# Nanobody design against a DUF4926 domain

The surface that the binder covers on this target, a DUF4926 domain-containing protein from Planctomycetota, takes in a stretch of helix, several strands and nearby loops. It offers charged, polar and hydrophobic side chains. Every structure and outcome here is computed, and no affinity has been measured.

The target sequence: MTPERIEQLKREYTGRRVLVDESRPELARLAGTPGRVVTVNFNGNALVQFEGRDASWHEIDPAYLKLEPSP

The starting nanobody: DVQLQESGGGSVQAGGSLTLSCTASGLSGSDYLFGWYRQAPGKERELIATISSEGLPLYKDSVQGRFIITRDNTGDNTKSTVTLQMNRLKPEDTAVYYCNTDNLRTFKDTWGQGTRVTVSS

Here is the predicted structure of the unmutated complex.
């Protein structure tokens, strides 16, 4: 993934509240719990901290995230 | 322009500790996210720890509880020192460790040159 594409994903997702796409079985246990995108990493995956979780994140392809509307 | 310089890498036996340091200069304010990445031989570079502009740390599960990221900004907000304390090191922690900072206003990031850590069993 190019640096320019990573920068675009960062602009779109960083700081945003998200929900996982529950249609993916590997993400089903996170369905319904809001998360916040900390950043987008070097490989283009969003690092998501879900509510009720301390100091750790999940790496999730942005294609499997639903952005909540901006305030 | 932002410049990052890593230091503190070296060789250590499993169970040991190392402290990595990243000195950042040329910052324009406080709106920067800092992170430590690492790249093991033959593997993709992975993000293992971040620290927010407010000082809130977050970790990848594989290092949670063993690694501690902290940051210390200068009073004029043009420089910062970011530290990674690595405890209970394992051979699988062997990698080149990179400091990264992301400008939260522009989302343009800067990388250090890397510092090598070797953990022998």
């Amino acid at each position: 993934m190019t640096p320019e594409r990573i920068e675009q994903l960062k602009r779109e997702y960083t700081g945003r509240r998200v929900l996982v796409d529950e249609s993916r079985p590997e993400l089903a246990r996170l369905a319904g719990t809001p998360g916040r995108v900390v950043t987008v990493n070097f490989n283009g995956n969003a690092l998501v901290q879900f509510e009720g979780r301390d100091a750790s994140w999940h790496e999730i392809d942005p294609a499997y995230l639903k952005l909540e509307p901006s305030p | 322009d932002v410049q990052l310089q890593e230091s503190g890498g070296g060789s250590v036996q499993a169970g040991g500790s190392l402290t990595l340091s990243c000195t950042a200069s040329g910052l324009s304010g406080s709106d920067y996210l800092f992170g430590w990445y690492r790249q093991a031989p033959g593997k993709e570079r992975e993000l293992i720890a971040t620290i927010s502009s407010e000082g809130l740390p977050l970790y990848k599960d594989s290092v949670q509880g063993r690694f501690i990221i902290t940051r210390d900004n200068t009073g004029d907000n043009t420089k910062s020192t970011v530290t990674l304390q690595m405890n209970r090191l394992k051979p699988e922690d062997t990698a080149v460790y990179y400091c990264n900072t992301d400008n939260l206003r522009t989302f343009k990031d800067t990388w250090g040159q890397g510092t090598r850590v070797t953990v022998s069993s």

Residues are numbered sequentially along each chain, not by an antibody scheme. Edits are always to the binder, and each design is built on and compared with the incumbent, the best design so far. The first incumbent is the starting nanobody, whose position on the target is uncertain.

1. With Y to N at position 59 in CDR2 and F to M at position 107 in CDR3, the modelled interaction gets weaker. Both edits remove an aromatic ring, but neither this design nor the start docks reliably, so no particular contact can be blamed.

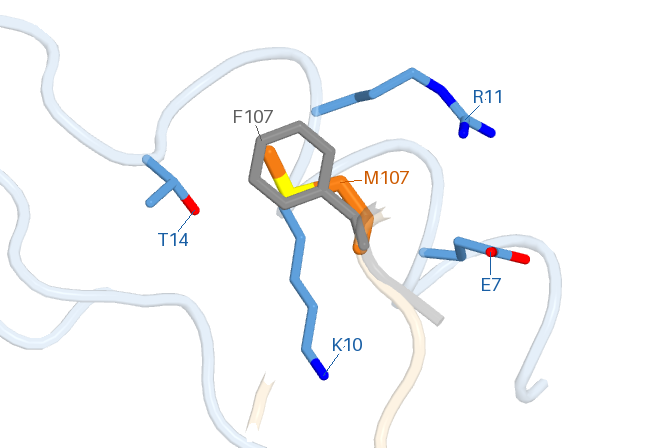
F to M at position 107 near target E7, K10, R11 and T14, with the old side chain gray, the new one orange and target residues blue. Throughout, dashed lines are the polar contacts of just the one model drawn; only those that persist from model to model count as bonds in the text.

2. G to N at position 29 and F to M at position 34, both in CDR1, are favored by the calculation and give a new incumbent. The binder now has a defined placement, yet neither new residue touches the target consistently. Any effect is presumably indirect, perhaps through the loop's shape.

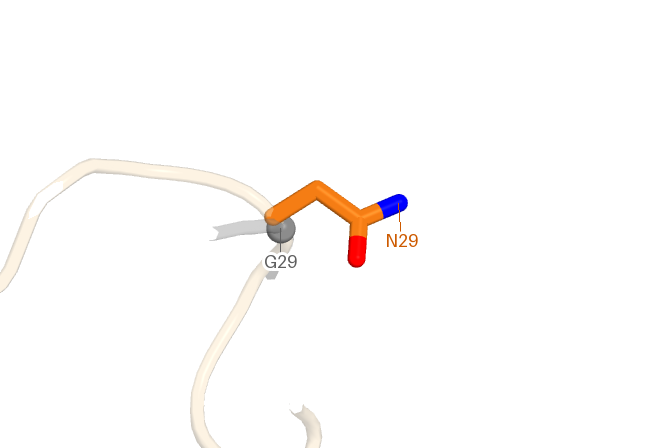
G to N at position 29, with no target residue near enough to draw.

3. For F to D at position 107 and K to Y at position 108, the modelled interaction is much weaker. In the incumbent, binder F107 lies against target K10, R11 and T14, while binder K108 forms a salt bridge with target E7. The edits remove both the ring and the positive charge, and the placement becomes uncertain.

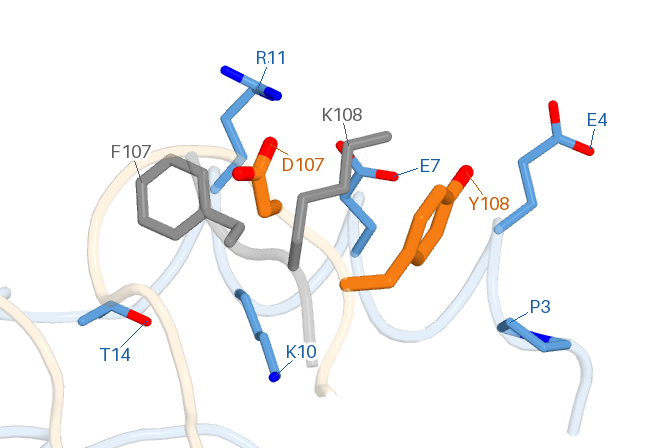
F to D at position 107 and K to Y at position 108, overlaid on the earlier pose beside target E7, K10, R11 and T14.

4. The calculation disfavors F to M at position 107 with D to N at position 109. Binder D109 pairs with target K10, and asparagine has a similar shape without the charge. Methionine is hydrophobic but lacks a flat face. Either loss could explain why this design fails to dock reliably.

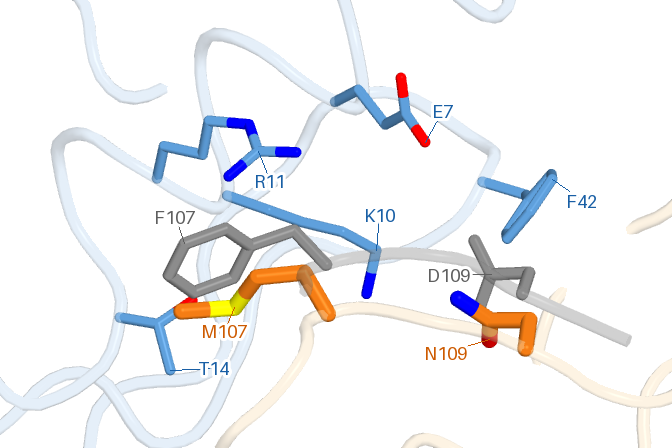
F to M at position 107 and D to N at position 109, with target K10, R11, T14 and F42.

5. Y to F at position 59 and F to E at position 107 make the modelled interaction much weaker, leaving no clear placement. Binder Y59 bonds to target A55 backbone to backbone, which needs no hydroxyl. Suspicion therefore falls more on the lost ring at 107, though the edits are not separated.

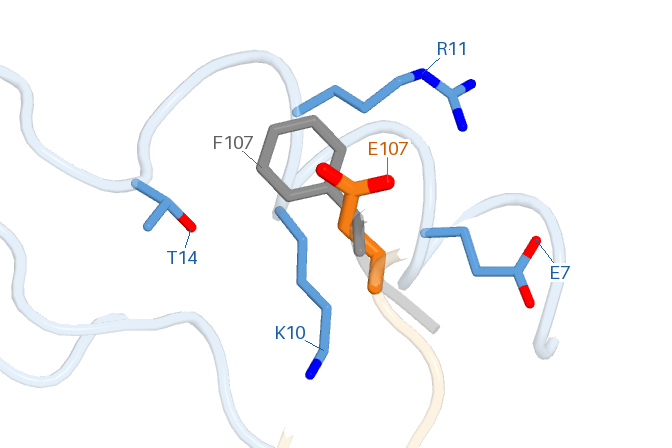
F to E at position 107 beside target E7, K10, R11 and T14.

6. With L to R at position 56 in CDR2 and R to N at position 105 in CDR3, the modelled interaction gets stronger, and this design becomes the incumbent. Neither position holds a consistent contact before or after, so the contacts do not explain the gain.

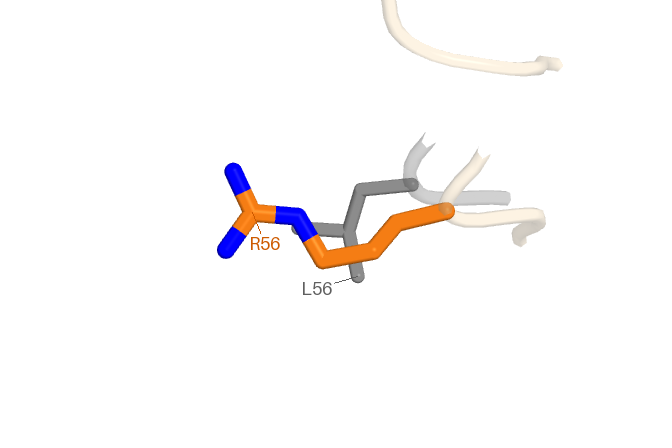
L to R at position 56, with no target residue within drawing range.

7. Y to W at position 59 and D to Q at position 102 are strongly disfavored by the calculation. In the incumbent, binder Y59 only grazes target S56 and W57, while binder D102 in CDR3 forms a salt bridge with target K10 and a hydrogen bond to target T39. The new design has no dependable placement, and the bulkier ring and the altered polar group are both possible causes.

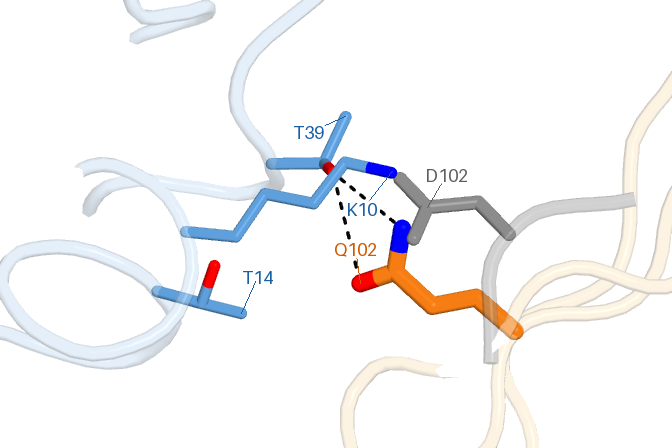
D to Q at position 102 near target K10, T14 and T39.

8. After D to Y at position 102 and L to I at position 104, the modelled interaction is weaker. The tyrosine rests against target K10 and T14 in place of aspartate's polar bonds, and position 104 loses its light touch on target T14, V38 and T39. Binder L58 gains contact with target Q49, but binder L33, Y37 and K60 lose their links to target T39, F42 and E59, respectively. The larger residue may shift the whole binder.

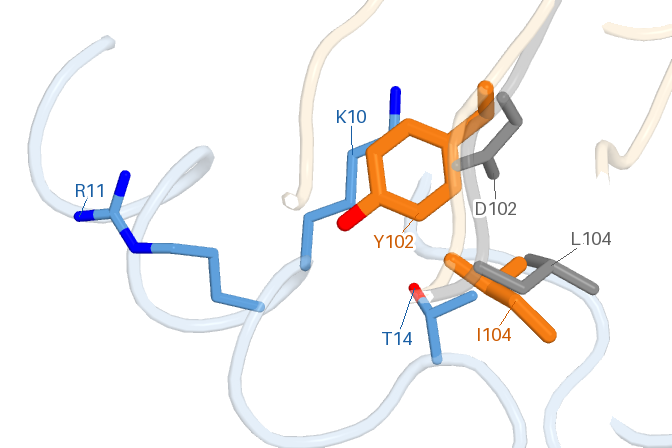
D to Y at position 102 and L to I at position 104 near target K10, R11 and T14, with the old binder overlaid on the new pose.

9. L to I at position 33 and L to D at position 58 weaken the modelled interaction. Binder residue 33 keeps target T39 but loses V38. The aspartate still meets target W57 and adds a hydrogen bond to its backbone, and binder R56 now reaches target A55. These gains apparently do not repay the lost hydrophobic contact or the cost of a charge beside a tryptophan.

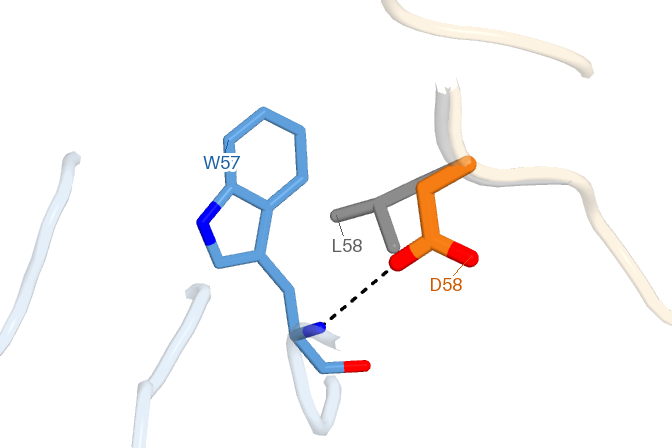
L to D at position 58 beside target W57, with the old binder overlaid on the new pose.

10. With L to A at position 58 and D to L at position 102, the modelled interaction gets much stronger, and both edits pass into a new incumbent. Where leucine met target W57, the smaller alanine nestles against both V38 and W57. Binder T50 also gains contact with target V38, binder Y59 settles against target A55, and the binder P57 backbone bonds to target Q49. This suggests that a small side chain lets CDR2 sit closer, although the credit cannot be divided between the edits. Binder L102 only brushes target K10 and T39, so the aspartate's polar bonds prove dispensable here, as does binder Y37's hydrogen bond to the target F42 backbone.

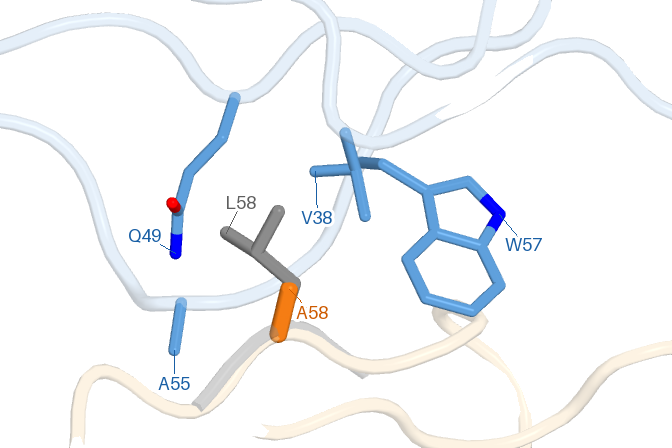
L to A at position 58 among target V38, Q49, A55 and W57, with the old binder overlaid on the new pose.

11. The calculation strongly disfavors Y to F at position 59 with F to L at position 107. Binder residue 59 keeps its contacts, including backbone bonds to target A55 and W57. Leucine at 107 still meets target K10 and R11 but misses T14, and binder T106 loses its backbone bond to target R11. The visible damage is in CDR3, suggesting that leucine cannot cover the same surface as the ring.

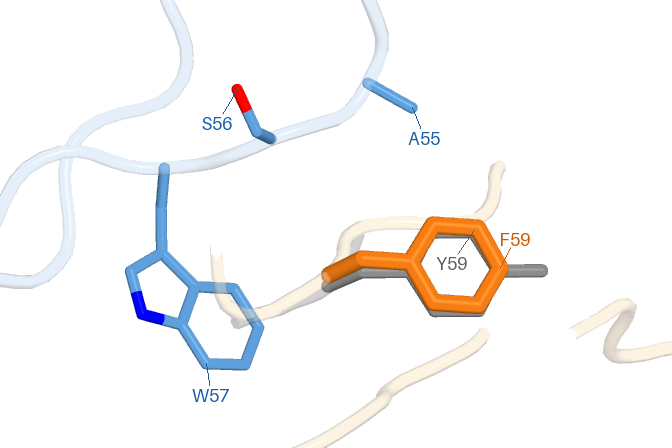
Y to F at position 59 beside target A55, S56 and W57.

12. L to W at position 102 and T to R at position 106 leave the modelled interaction much weaker. Tryptophan presses on target K10, but binder F107 loses target K10 and T14, and binder L33 loses target V38. The arginine makes no lasting contact, so the bond to target R11 goes too. Crowding at 102 and a positive charge near the basic helix are both plausible causes.

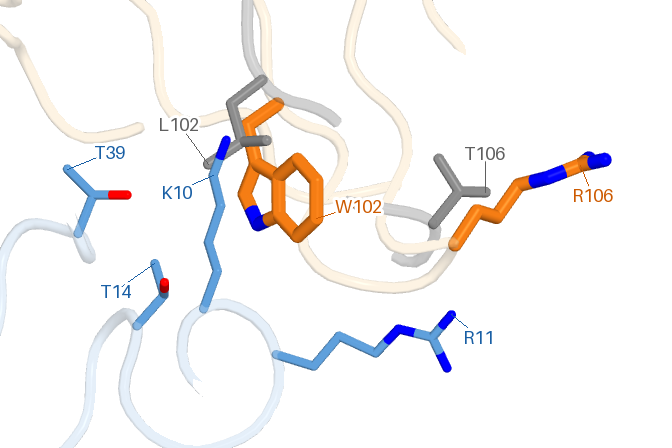
L to W at position 102 and T to R at position 106, with target K10, R11, T14 and T39.

13. With A to F at position 58 and F to Q at position 107, the modelled interaction weakens sharply and the placement becomes uncertain. A ring probably overfills the space by target V38 and W57, while glutamine offers the target helix less nonpolar surface.

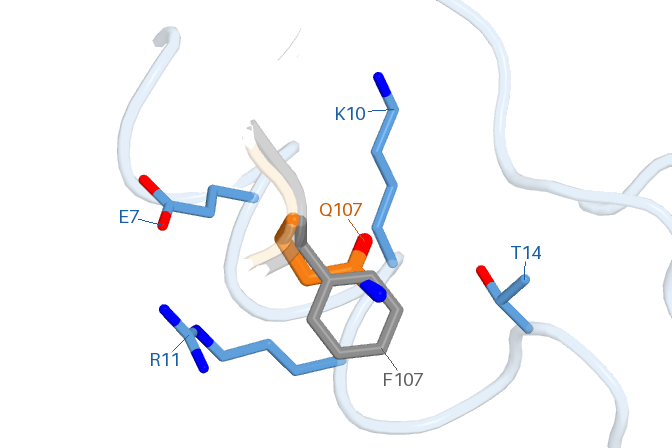
F to Q at position 107, overlaid on the earlier pose beside target E7, K10, R11 and T14.

14. P to A at position 57 and A to G at position 58 are heavily disfavored by the calculation. The backbone bond to target Q49 survives, and binder T50 gains contact with target W57. Glycine, however, loses target V38 and only skims Q49, A55 and W57. The missing methyl group may matter, and both edits are likely to loosen CDR2.

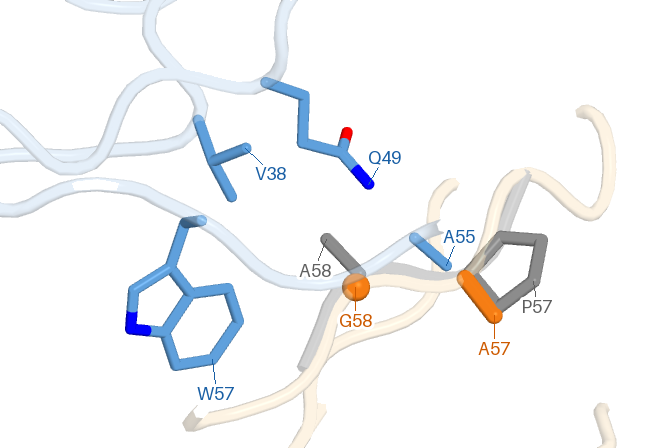
P to A at position 57 and A to G at position 58, with target V38, Q49, A55 and W57.

15. R to K at position 56 and F to R at position 107 give a much weaker modelled interaction, with no reliable docking. Binder R56 sits near the like-charged target R36, and lysine keeps that charge. Arginine at 107 replaces a well-seated ring with a charge likely to repel target K10 and R11.

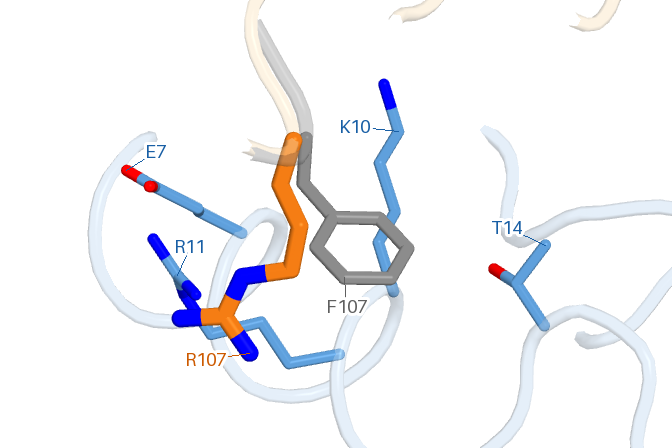
F to R at position 107, overlaid on the earlier pose beside target E7, K10, R11 and T14.

16. Combining A to G at position 58 with F to L at position 107 greatly weakens the modelled interaction. Each substitution has appeared in a design that lost contacts, with target V38 and T14 respectively. Together they trim both loops' nonpolar surface, and no clear placement remains.

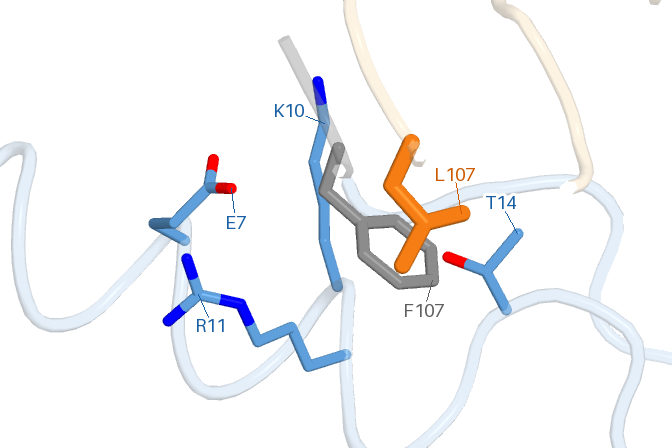
F to L at position 107 near target E7, K10, R11 and T14.

17. The calculation strongly disfavors A to I at position 58 with D to E at position 109. Branched isoleucine may be too bulky beside target V38 and W57. Glutamate keeps the charge that pairs with target K10 but holds it farther out. With the placement uncertain, neither explanation can be checked.

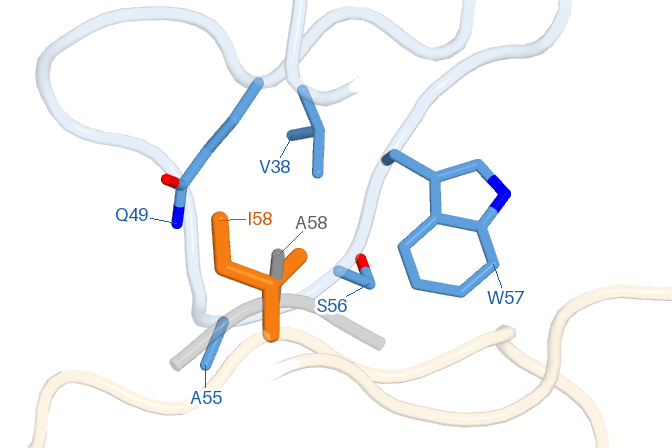
A to I at position 58 among target V38, Q49, A55, S56 and W57.

18. For L to F at position 104 and D to G at position 109, the modelled interaction is much weaker and docking is again unreliable. Binder L104 only brushes target T14, and a ring may not fit there. Glycine removes the acid that pairs with target K10 and may also loosen CDR3.

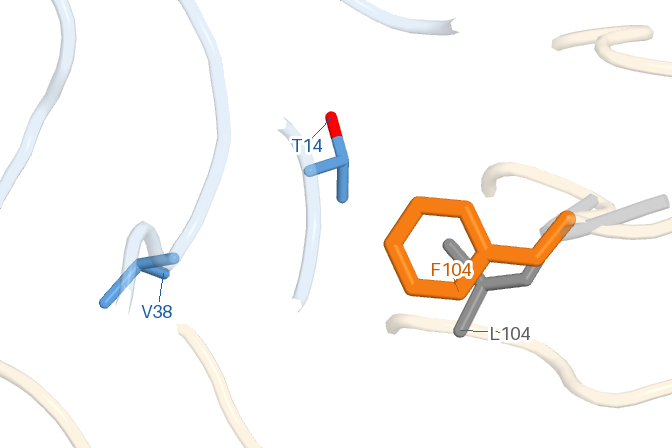
L to F at position 104, overlaid on the earlier pose near target T14 and V38.

19. R to E at position 56 and F to Q at position 107 make the modelled interaction much weaker. The charge reversal removes the likely repulsion from target R36, but glutamate finds no consistent partner. Glutamine keeps target K10 and R11 and, like leucine, misses T14, which again points to the ring's broader coverage.

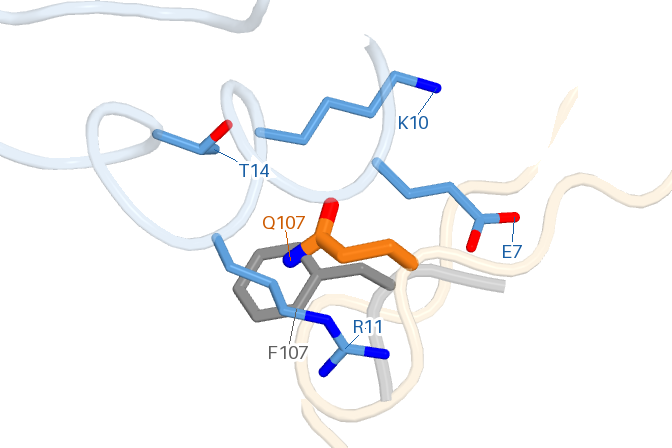
F to Q at position 107 beside target E7, K10, R11 and T14.

Design 10 is the best overall, with a confidently predicted interface and a much stronger modelled interaction than the start. It carries the edits of designs 2, 6 and 10.

Its sequence: DVQLQESGGGSVQAGGSLTLSCTASGLSNSDYLMGWYRQAPGKERELIATISSEGRPAYKDSVQGRFIITRDNTGDNTKSTVTLQMNRLKPEDTAVYYCNTLNLNTFKDTWGQGTRVTVSS

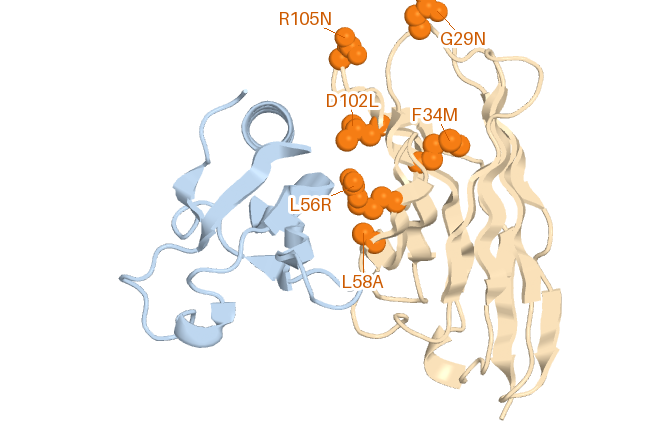
The final complex, with the target pale blue, the binder pale orange and side chains that differ from the start as orange spheres.

At the target helix, the predictions favor phenylalanine at binder position 107, spread across target K10, R11 and T14. Beside it, they favor aspartate at 109 for the salt bridge to target K10, and threonine at 106, with its backbone bond to target R11. Every design replacing one of these fares worse, though always with a second edit present.

Around target V38 and W57, they favor alanine at binder position 58, small but with a methyl group to contribute. Binder L33 and T50 also cover target V38, and binder P57 and Y59 supply backbone bonds to target Q49, A55 and W57. Leucine at binder position 102 accompanies the best result despite making little contact.

The framework completes the modelled interface. Binder Y37 and W111 meet target F42, binder L47 and K60 lie against target W57, binder K60 pairs with target E59, and binder Q64 covers target D54 to S56.

The predictions argue against charged or non-aromatic residues at binder position 107, glycine or bulk at 58, aromatic rings at 102, and replacing the aspartate at 109.